# Residue replacements in a nanobody designed against CutA

The surface of CutA covered by this nanobody has three parts: the exposed face of a helix, the loop that follows it, and neighbouring strands bearing aromatic and acidic side chains. The target is the divalent-cation tolerance protein CutA from Pseudomonadota. All structures are predicted, and all outcomes are computed from their interfaces rather than measured.

Target sequence: MNIELCLVLTTVANRDDAARLADALLTAHLAACVQCEAIESRYWWQGELCCDDEVRLVIKTARHLYAVVEALLLAQHPYNCPQIVCVNVDAVSTAYRDWAAGVLSAAADIG

Starting nanobody: QVQLVETGGGLVQAGGSLRLSCVASGGFDGIIAMGWFRQAPGKERDFVAGIVIDSGSTYYQDSVKGRFTISRDNAKNTVYLQMNSLKPEDTAVYYCKAKDKSLIGPRSRDGVWGRGTLVTVSS

Numbering is sequential along each chain and follows no antibody scheme. Initially, binder residues Ala33 (CDR1), Phe47 (framework), and Val52, Ser57 and Tyr59 (CDR2) cover the target helix between Ala67 and Ala75. CDR3 meets the target loop from His77 to Cys81 and the strands around Trp45 and Asp52. Each round modifies the current lead, the best design so far, and is judged against it.

## Round 1: Gly105 to Val

The replacement is Gly105 to Val in CDR3, where the glycine makes a backbone hydrogen bond with target Cys81. The modelled interface deteriorates sharply, and the starting design remains the lead. The variant cannot be placed reliably on the target. A branched side chain may lack room here, or may disfavor a backbone conformation open to glycine.

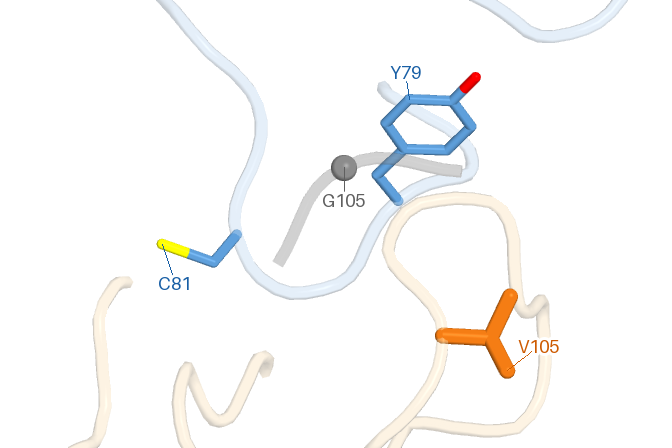
Gly105 to Val, overlaid on the earlier pose, with the old residue in gray, the new side chain in orange, and target Tyr79 and Cys81 in blue. Each close-up shows one of several predicted models, with close polar atoms joined by dashes; the description keeps to bonds found in a majority of the models.

## Round 2: Ser108 to His

Ser108 in CDR3 rests against target Asn80 and hydrogen-bonds to its backbone. With Ser108 to His, the modelled interface improves, and the variant becomes the current lead.

The histidine lies against target Trp45 and hydrogen-bonds to it, while its backbone pairs with that of Asn80. Elsewhere, binder Leu103 gains contact with target Asn80, Arg109 forms a salt bridge with target Asp17, and Asp110 makes a backbone hydrogen bond with target Pro78, although Arg107 loses contact with target Trp45. The larger, polar ring probably helps by spanning the target's strand and loop.

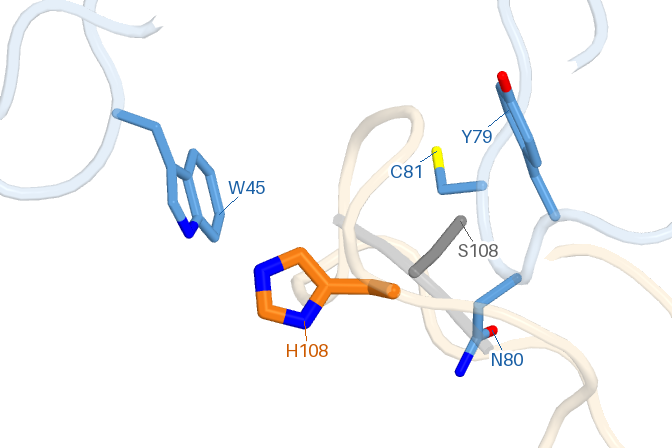
Ser108 to His, with target Trp45, Tyr79, Asn80 and Cys81.

## Round 3: Ile104 to His

Ile104 to His alters a CDR3 residue that sits against target Trp45 and Cys81. A large deterioration of the modelled interface follows, so isoleucine stays. No dependable arrangement of the complex emerges. The tryptophan ring and cysteine offer a largely nonpolar surface, which plausibly suits an aliphatic side chain better than an imidazole.

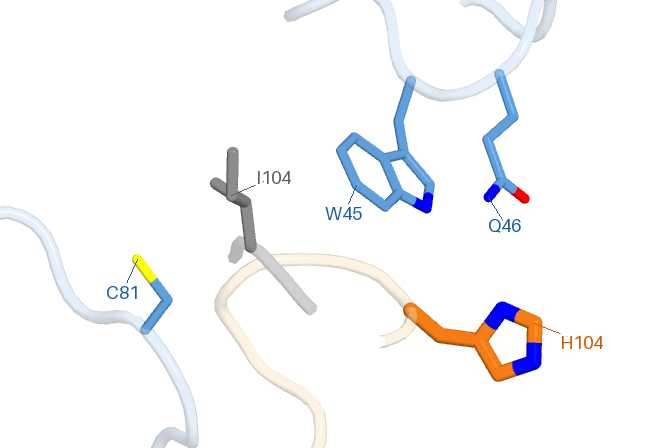
Ile104 to His, overlaid on the earlier pose, with target Trp45, Gln46 and Cys81.

## Round 4: Arg107 to Lys, His108 to Ser, Gly111 to Ala

This round combines Arg107 to Lys, His108 to Ser and Gly111 to Ala in CDR3. In the lead, Arg107 contacts target Cys50 and forms a salt bridge with Asp52, His108 engages target Trp45 and Asn80, and Gly111 grazes target Asn80. The modelled interface deteriorates markedly, and none is retained.

Lys107 lies against target Tyr43 and Trp45 without the salt bridge. Ser108 touches target Tyr79 and bonds to Asn80 but leaves Trp45, while Ala111 stays peripheral. The bond between binder Asp110 and target Pro78 also disappears. Losing the ion pair and undoing the histidine replacement may both contribute.

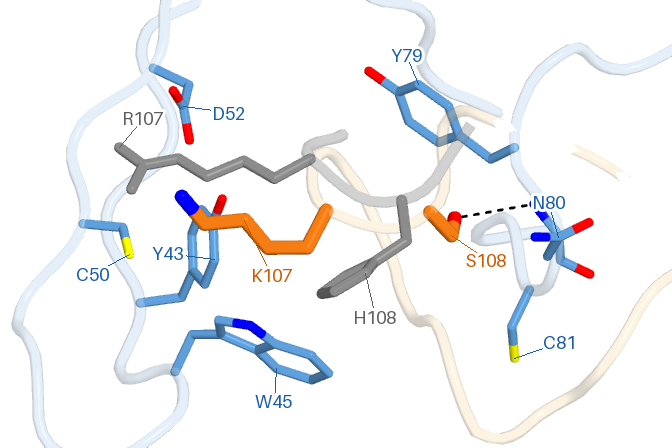
Arg107 to Lys and His108 to Ser, with target residues including Tyr43, Trp45, Asp52 and Asn80.

## Round 5: Ser102 to Arg

Ser102 in CDR3 makes only glancing contact with target Trp45. On changing Ser102 to Arg, the modelled interface deteriorates severely, and the lead is kept. The variant's position on CutA is uncertain. The serine's sparse contacts do not explain this, though added bulk or charge could disturb the shape of CDR3.

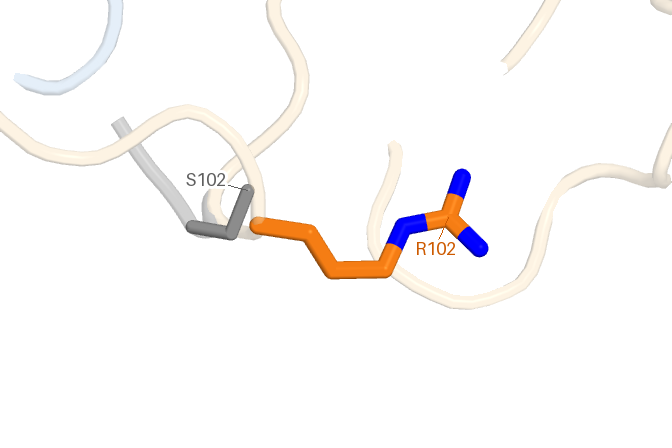
Ser102 to Arg, overlaid on the earlier pose, with no target residue near enough to be drawn.

## Round 6: Thr58 to Ser

Thr58 to Ser removes a methyl group from a CDR2 residue that just reaches target Ala71. The modelled interface is essentially unchanged, and the lead keeps threonine. Serine makes the same marginal contact, suggesting that the methyl group contributes little.

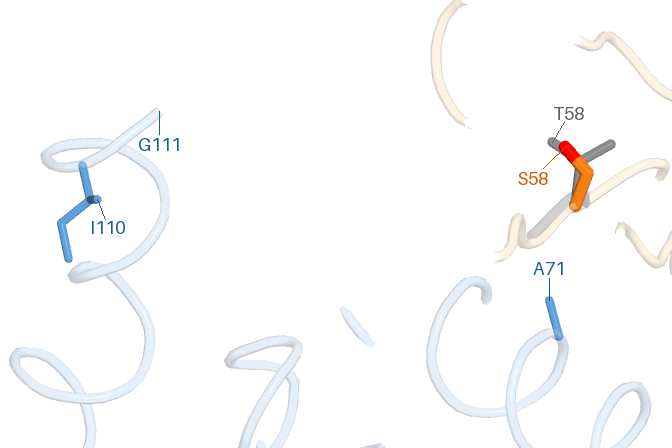
Thr58 to Ser, with the target's Ala71, Ile110 and Gly111.

## Round 7: Arg107 to Pro, His108 to Ser, Gly111 to Ala

The CDR3 replacements are Arg107 to Pro, His108 to Ser and Gly111 to Ala. On the target, the arginine meets Cys50 and Asp52, the histidine bonds to Trp45 and Asn80, and the glycine skims Asn80. The result is a steep deterioration of the modelled interface, and the lead stands.

The prediction yields no trustworthy placement. Proline cannot form the salt bridge and restricts the backbone directly after binder Pro106, but its effect cannot be separated from the accompanying changes.

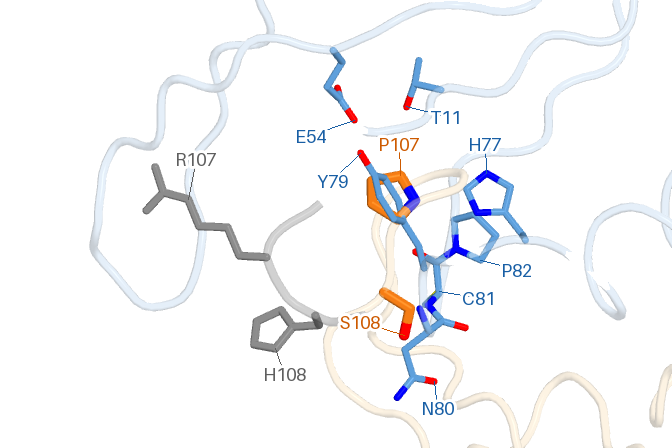
Arg107 to Pro and His108 to Ser, overlaid on the earlier pose, with target residues including Glu54, Tyr79, Asn80 and Cys81.

## Round 8: Ala33 to Pro, Tyr59 to Leu, Pro106 to Gly

Ala33 to Pro, Tyr59 to Leu and Pro106 to Gly alter one residue in each CDR. Ala33 contacts target Leu74, Tyr59 covers target Ala71 and Leu72, and Pro106 nestles among target Tyr43, Asp52, Glu54 and Tyr79. The modelled interface deteriorates greatly, and all three are discarded.

The complex is too uncertain for new contacts to be assigned. Possible causes include backbone strain in CDR1, a smaller surface against the helix, and a more flexible CDR3 lacking its proline ring.

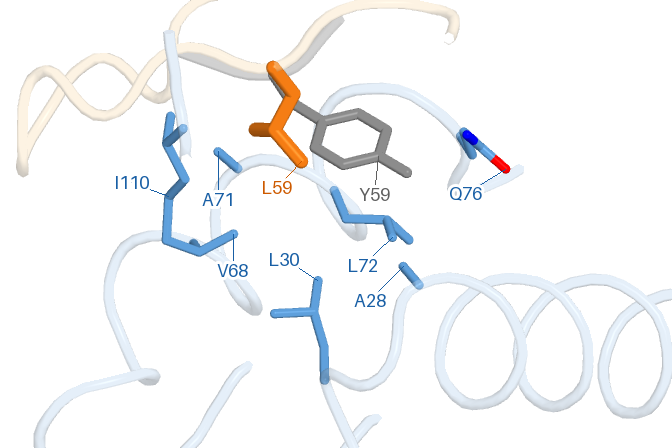
Tyr59 to Leu, overlaid on the earlier pose, with target residues including Val68, Ala71, Leu72 and Gln76.

## Round 9: Gly50 to Phe

Gly50 to Phe introduces an aromatic ring at a CDR2 position with no consistent target contact. The modelled interface improves, giving a new lead that carries both Phe50 and His108.

The ring settles against target Leu74 and Ala75, and binder Lys99 gains a hydrogen bond to the Leu74 backbone. Phenylalanine appears to fill unused space beside the helix, where nonpolar side chains make suitable partners.

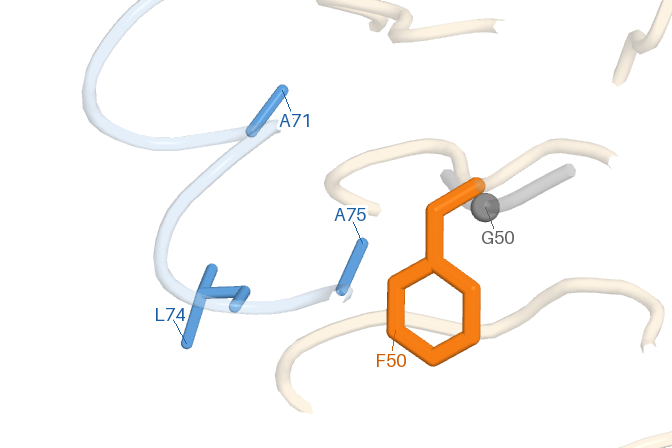
Gly50 to Phe, with target Ala71, Leu74 and Ala75.

## Round 10: Arg107 to Asn

Arg107 in CDR3 touches target Cys50 and pairs with the charge of Asp52. With Arg107 to Asn alone, the modelled interface deteriorates, so arginine is retained.

Asparagine only brushes target Tyr79 and Asn80. Binder Ile104 also loses contact with target Trp45, and Gly105 loses its bond to target Cys81. Arginine's reach and charged guanidinium group probably help hold this stretch of CDR3 in place, consistent with the lysine and proline variants.

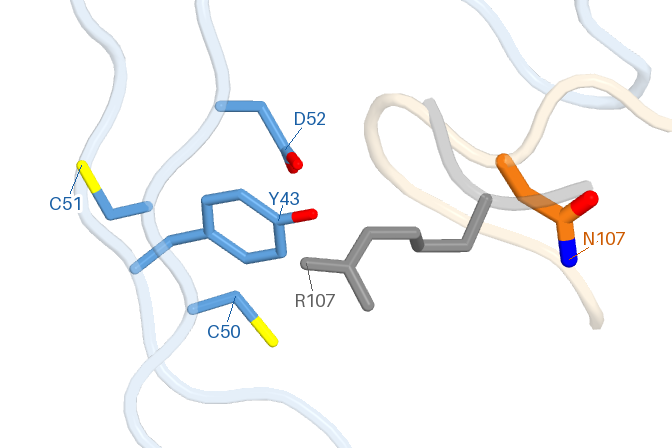
Arg107 to Asn, with target Tyr43, Cys50, Cys51 and Asp52.

## Round 11: Gly111 to Ala

Gly111 to Ala is now made by itself, at a CDR3 position that lightly touches target Asn80. Little changes in the modelled interface, and the lead keeps glycine. Alanine's contact is equally faint. This suggests that the losses in rounds 4 and 7 stem mainly from positions 107 and 108.

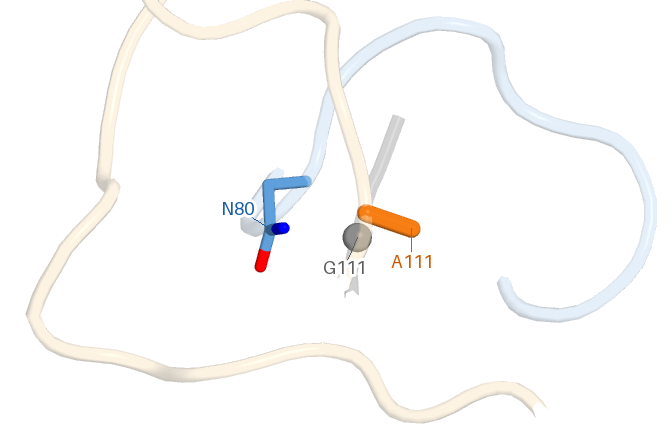
Gly111 to Ala, with target Asn80.

## Round 12: Ile104 to Val, Gly105 to Ser, Gly111 to Asn

CDR3 receives Ile104 to Val, Gly105 to Ser and Gly111 to Asn. Beforehand, Ile104 rests on target Trp45 and Cys81, Gly105 bonds to the Cys81 backbone, and Gly111 borders target Asn80. The modelled interface deteriorates, leaving the current lead in place.

Val104 scarcely reaches target Trp45 and Gln46, Ser105 trades the Cys81 bond for contact with Trp45, and Asn111 has no consistent partner. Binder Lys101 now meets target Cys81, and Pro106 meets target Trp45 and bonds to Asn80. However, binder Ser57, Lys99 and Leu103 lose hydrogen bonds to target Ala67, Leu74 and Cys81, respectively. CDR3 seems to shift into a less favorable fit, which cannot be assigned to any one replacement.

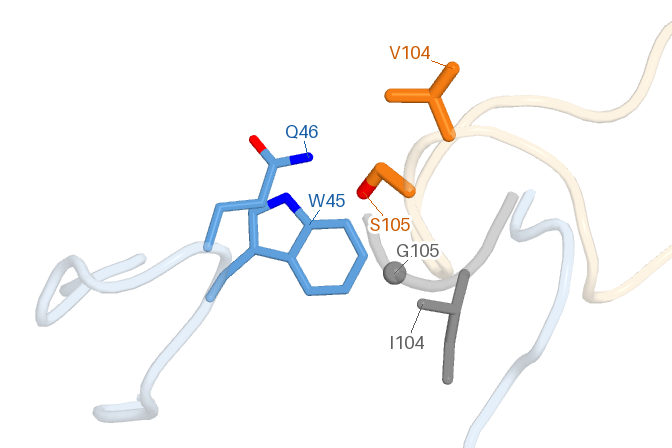
Ile104 to Val and Gly105 to Ser, with the earlier binder overlaid on the new pose beside target Trp45 and Gln46.

## Round 13: Val52 to Ala

Val52 in CDR2 lies against target Ala71 and Leu74. Val52 to Ala causes the modelled interface to deteriorate and is not carried forward. Alanine only grazes target Glu70 and Leu74, and binder Ser57 loses its hydrogen bond to the backbone of target Ala67. A lone methyl group is probably too short to cover this nonpolar patch.

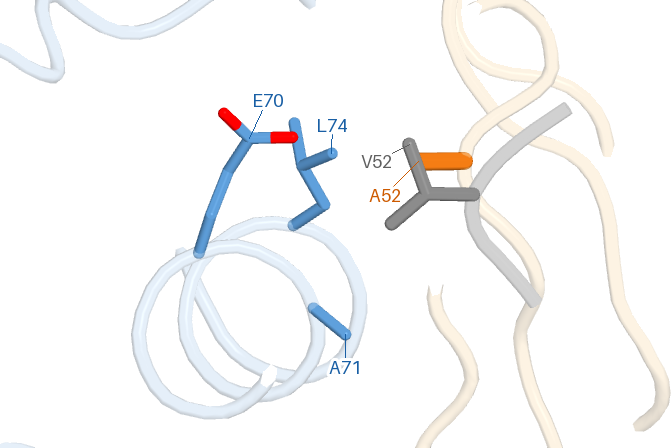
Val52 to Ala, with target Glu70, Ala71 and Leu74.

## Round 14: Tyr59 to Phe, Lys99 to Arg, Arg107 to Glu

Tyr59 to Phe in CDR2 accompanies Lys99 to Arg and Arg107 to Glu in CDR3. Tyr59 covers target Ala71 and Leu72, while Arg107 engages target Cys50 and Asp52. Lys99 lies along target Leu74 and Asn80 and hydrogen-bonds to the backbone at Leu74, His77 and Tyr79. The modelled interface deteriorates sharply, and the lead is unchanged.

No reliable docking geometry is found. Glutamate could repel target Asp52, arginine may not fit the site occupied by lysine's compact amino group, and phenylalanine lacks the tyrosine hydroxyl. Their separate effects are unresolved.

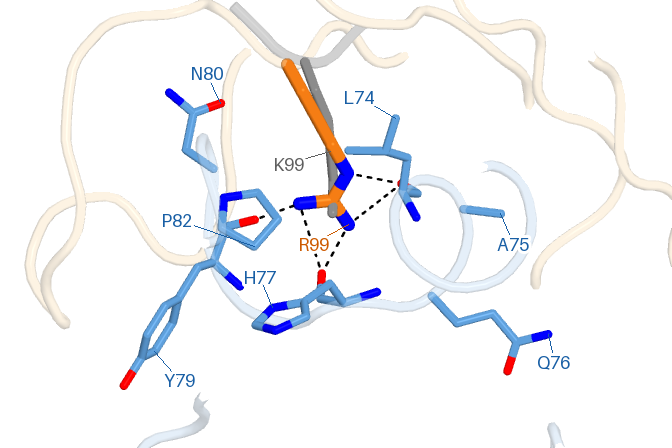
Lys99 to Arg, with target residues including Leu74, His77, Tyr79 and Asn80.

## Round 15: Ile32 to Phe, Ala33 to Arg, Gly105 to Trp

Ile32 to Phe and Ala33 to Arg in CDR1 are combined with Gly105 to Trp in CDR3. Both CDR1 residues contact target Leu74, and Ile32 also touches target Cys81, the backbone partner of Gly105. A severe deterioration of the modelled interface results, and the set is dropped.

The nanobody has no well-defined position on the target. All three replacements add bulk at close contacts, so crowding is plausible, although only position 105 has shown sensitivity on its own.

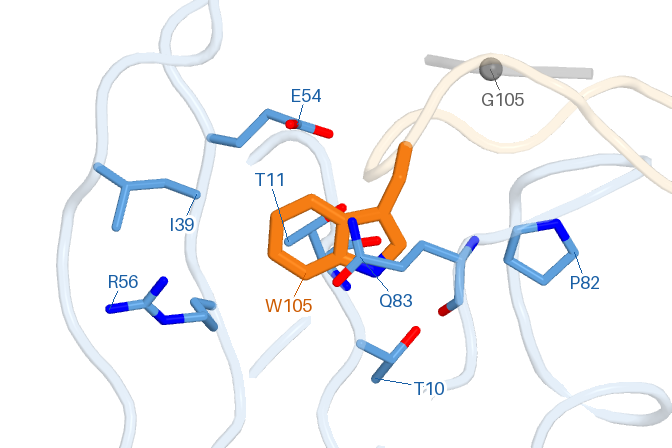
Gly105 to Trp, overlaid on the earlier pose, with target residues including Thr11, Glu54, Arg56 and Pro82.

## Round 16: Tyr59 to Met

Tyr59 to Met changes the CDR2 residue lying over target Ala71 and Leu72. Here the modelled interface deteriorates, and tyrosine stays. Methionine keeps these partners and adds target Val68, while binder Ser57 loses its bond to target Ala67. The contacts do not clearly explain the result, but a rigid, flat ring may suit the helix better than a flexible chain.

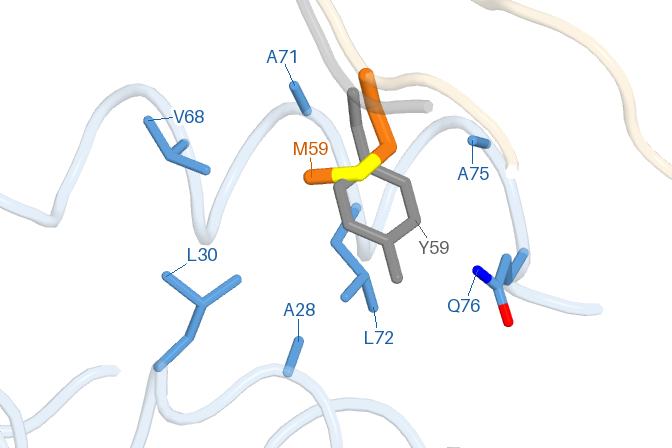
Tyr59 to Met, with target residues including Val68, Ala71, Leu72 and Ala75.

## Round 17: Leu103 to Ala, Arg109 to Gln, Gly111 to Ala

This round combines Leu103 to Ala, Arg109 to Gln and Gly111 to Ala in CDR3. Leu103 contacts target Asn80 and makes a backbone hydrogen bond with Cys81. In the current lead, Arg109 only skims target Ala13 and Pro78 through Asn80, and Gly111 grazes target Asn80. The modelled interface improves, and all three are adopted.

Gln109 hydrogen-bonds through its backbone to target Asn80, and binder Arg107 gains contact with target Tyr43. Ala103 and Ala111 touch the target only lightly, and the bond from binder Ser57 to target Ala67 is lost, so that bond appears dispensable. Smaller side chains at 103 and 109 may let CDR3 settle more favorably. Gly111 to Ala is neutral alone, but neither other replacement is isolated.

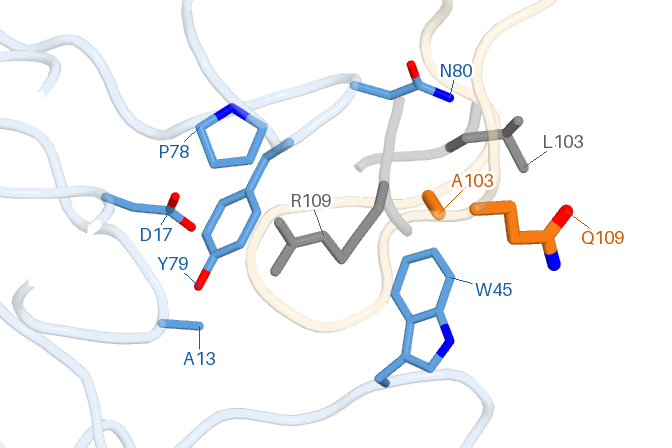
Leu103 to Ala and Arg109 to Gln, with target Ala13, Asp17, Trp45, Pro78, Tyr79 and Asn80.

## The resulting design

The best design overall comes from round 17. It carries Gly50 to Phe, Leu103 to Ala, Ser108 to His, Arg109 to Gln and Gly111 to Ala. Its modelled interface improves greatly on the starting one and is predicted with confidence.

Final nanobody: QVQLVETGGGLVQAGGSLRLSCVASGGFDGIIAMGWFRQAPGKERDFVAFIVIDSGSTYYQDSVKGRFTISRDNAKNTVYLQMNSLKPEDTAVYYCKAKDKSAIGPRHQDAVWGRGTLVTVSS

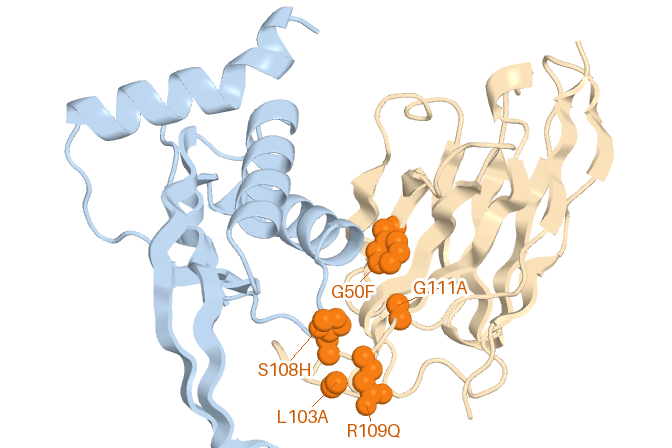
The whole final complex, with CutA in pale blue, the nanobody in pale orange, and side chains that differ from the start as orange spheres.

## What the predictions favor against CutA

Along the target helix from Ala71 to Ala75, the predictions favor broad nonpolar coverage. Binder Phe50, Val52 and Tyr59 supply it, alongside Ile32, Ala33 and Phe47. An aromatic ring at 50 helps, whereas shortening Val52 or exchanging the Tyr59 ring for methionine is disfavored.

At the target loop, they favor hydrogen bonds involving the backbone: binder Lys99 reaching target His77 and Tyr79, Gly105 pairing with target Cys81, and the main chain near 108 and 109 meeting target Asn80. Histidine is preferred to serine at 108, although in the final model it rests against target Tyr79, so its earlier bond to Trp45 may not be essential.

At the strands, they favor aliphatic Ile104 against target Trp45 and Arg107 paired with target Asp52. Pro106 also sits here, but is never replaced alone. The changes to avoid are a side chain at 105, histidine at 104, loss of arginine at 107, and arginine at 102. Small changes at the peripheral positions 58 and 111 are predicted to be tolerated, but position 102 shows that light contact does not guarantee freedom to substitute.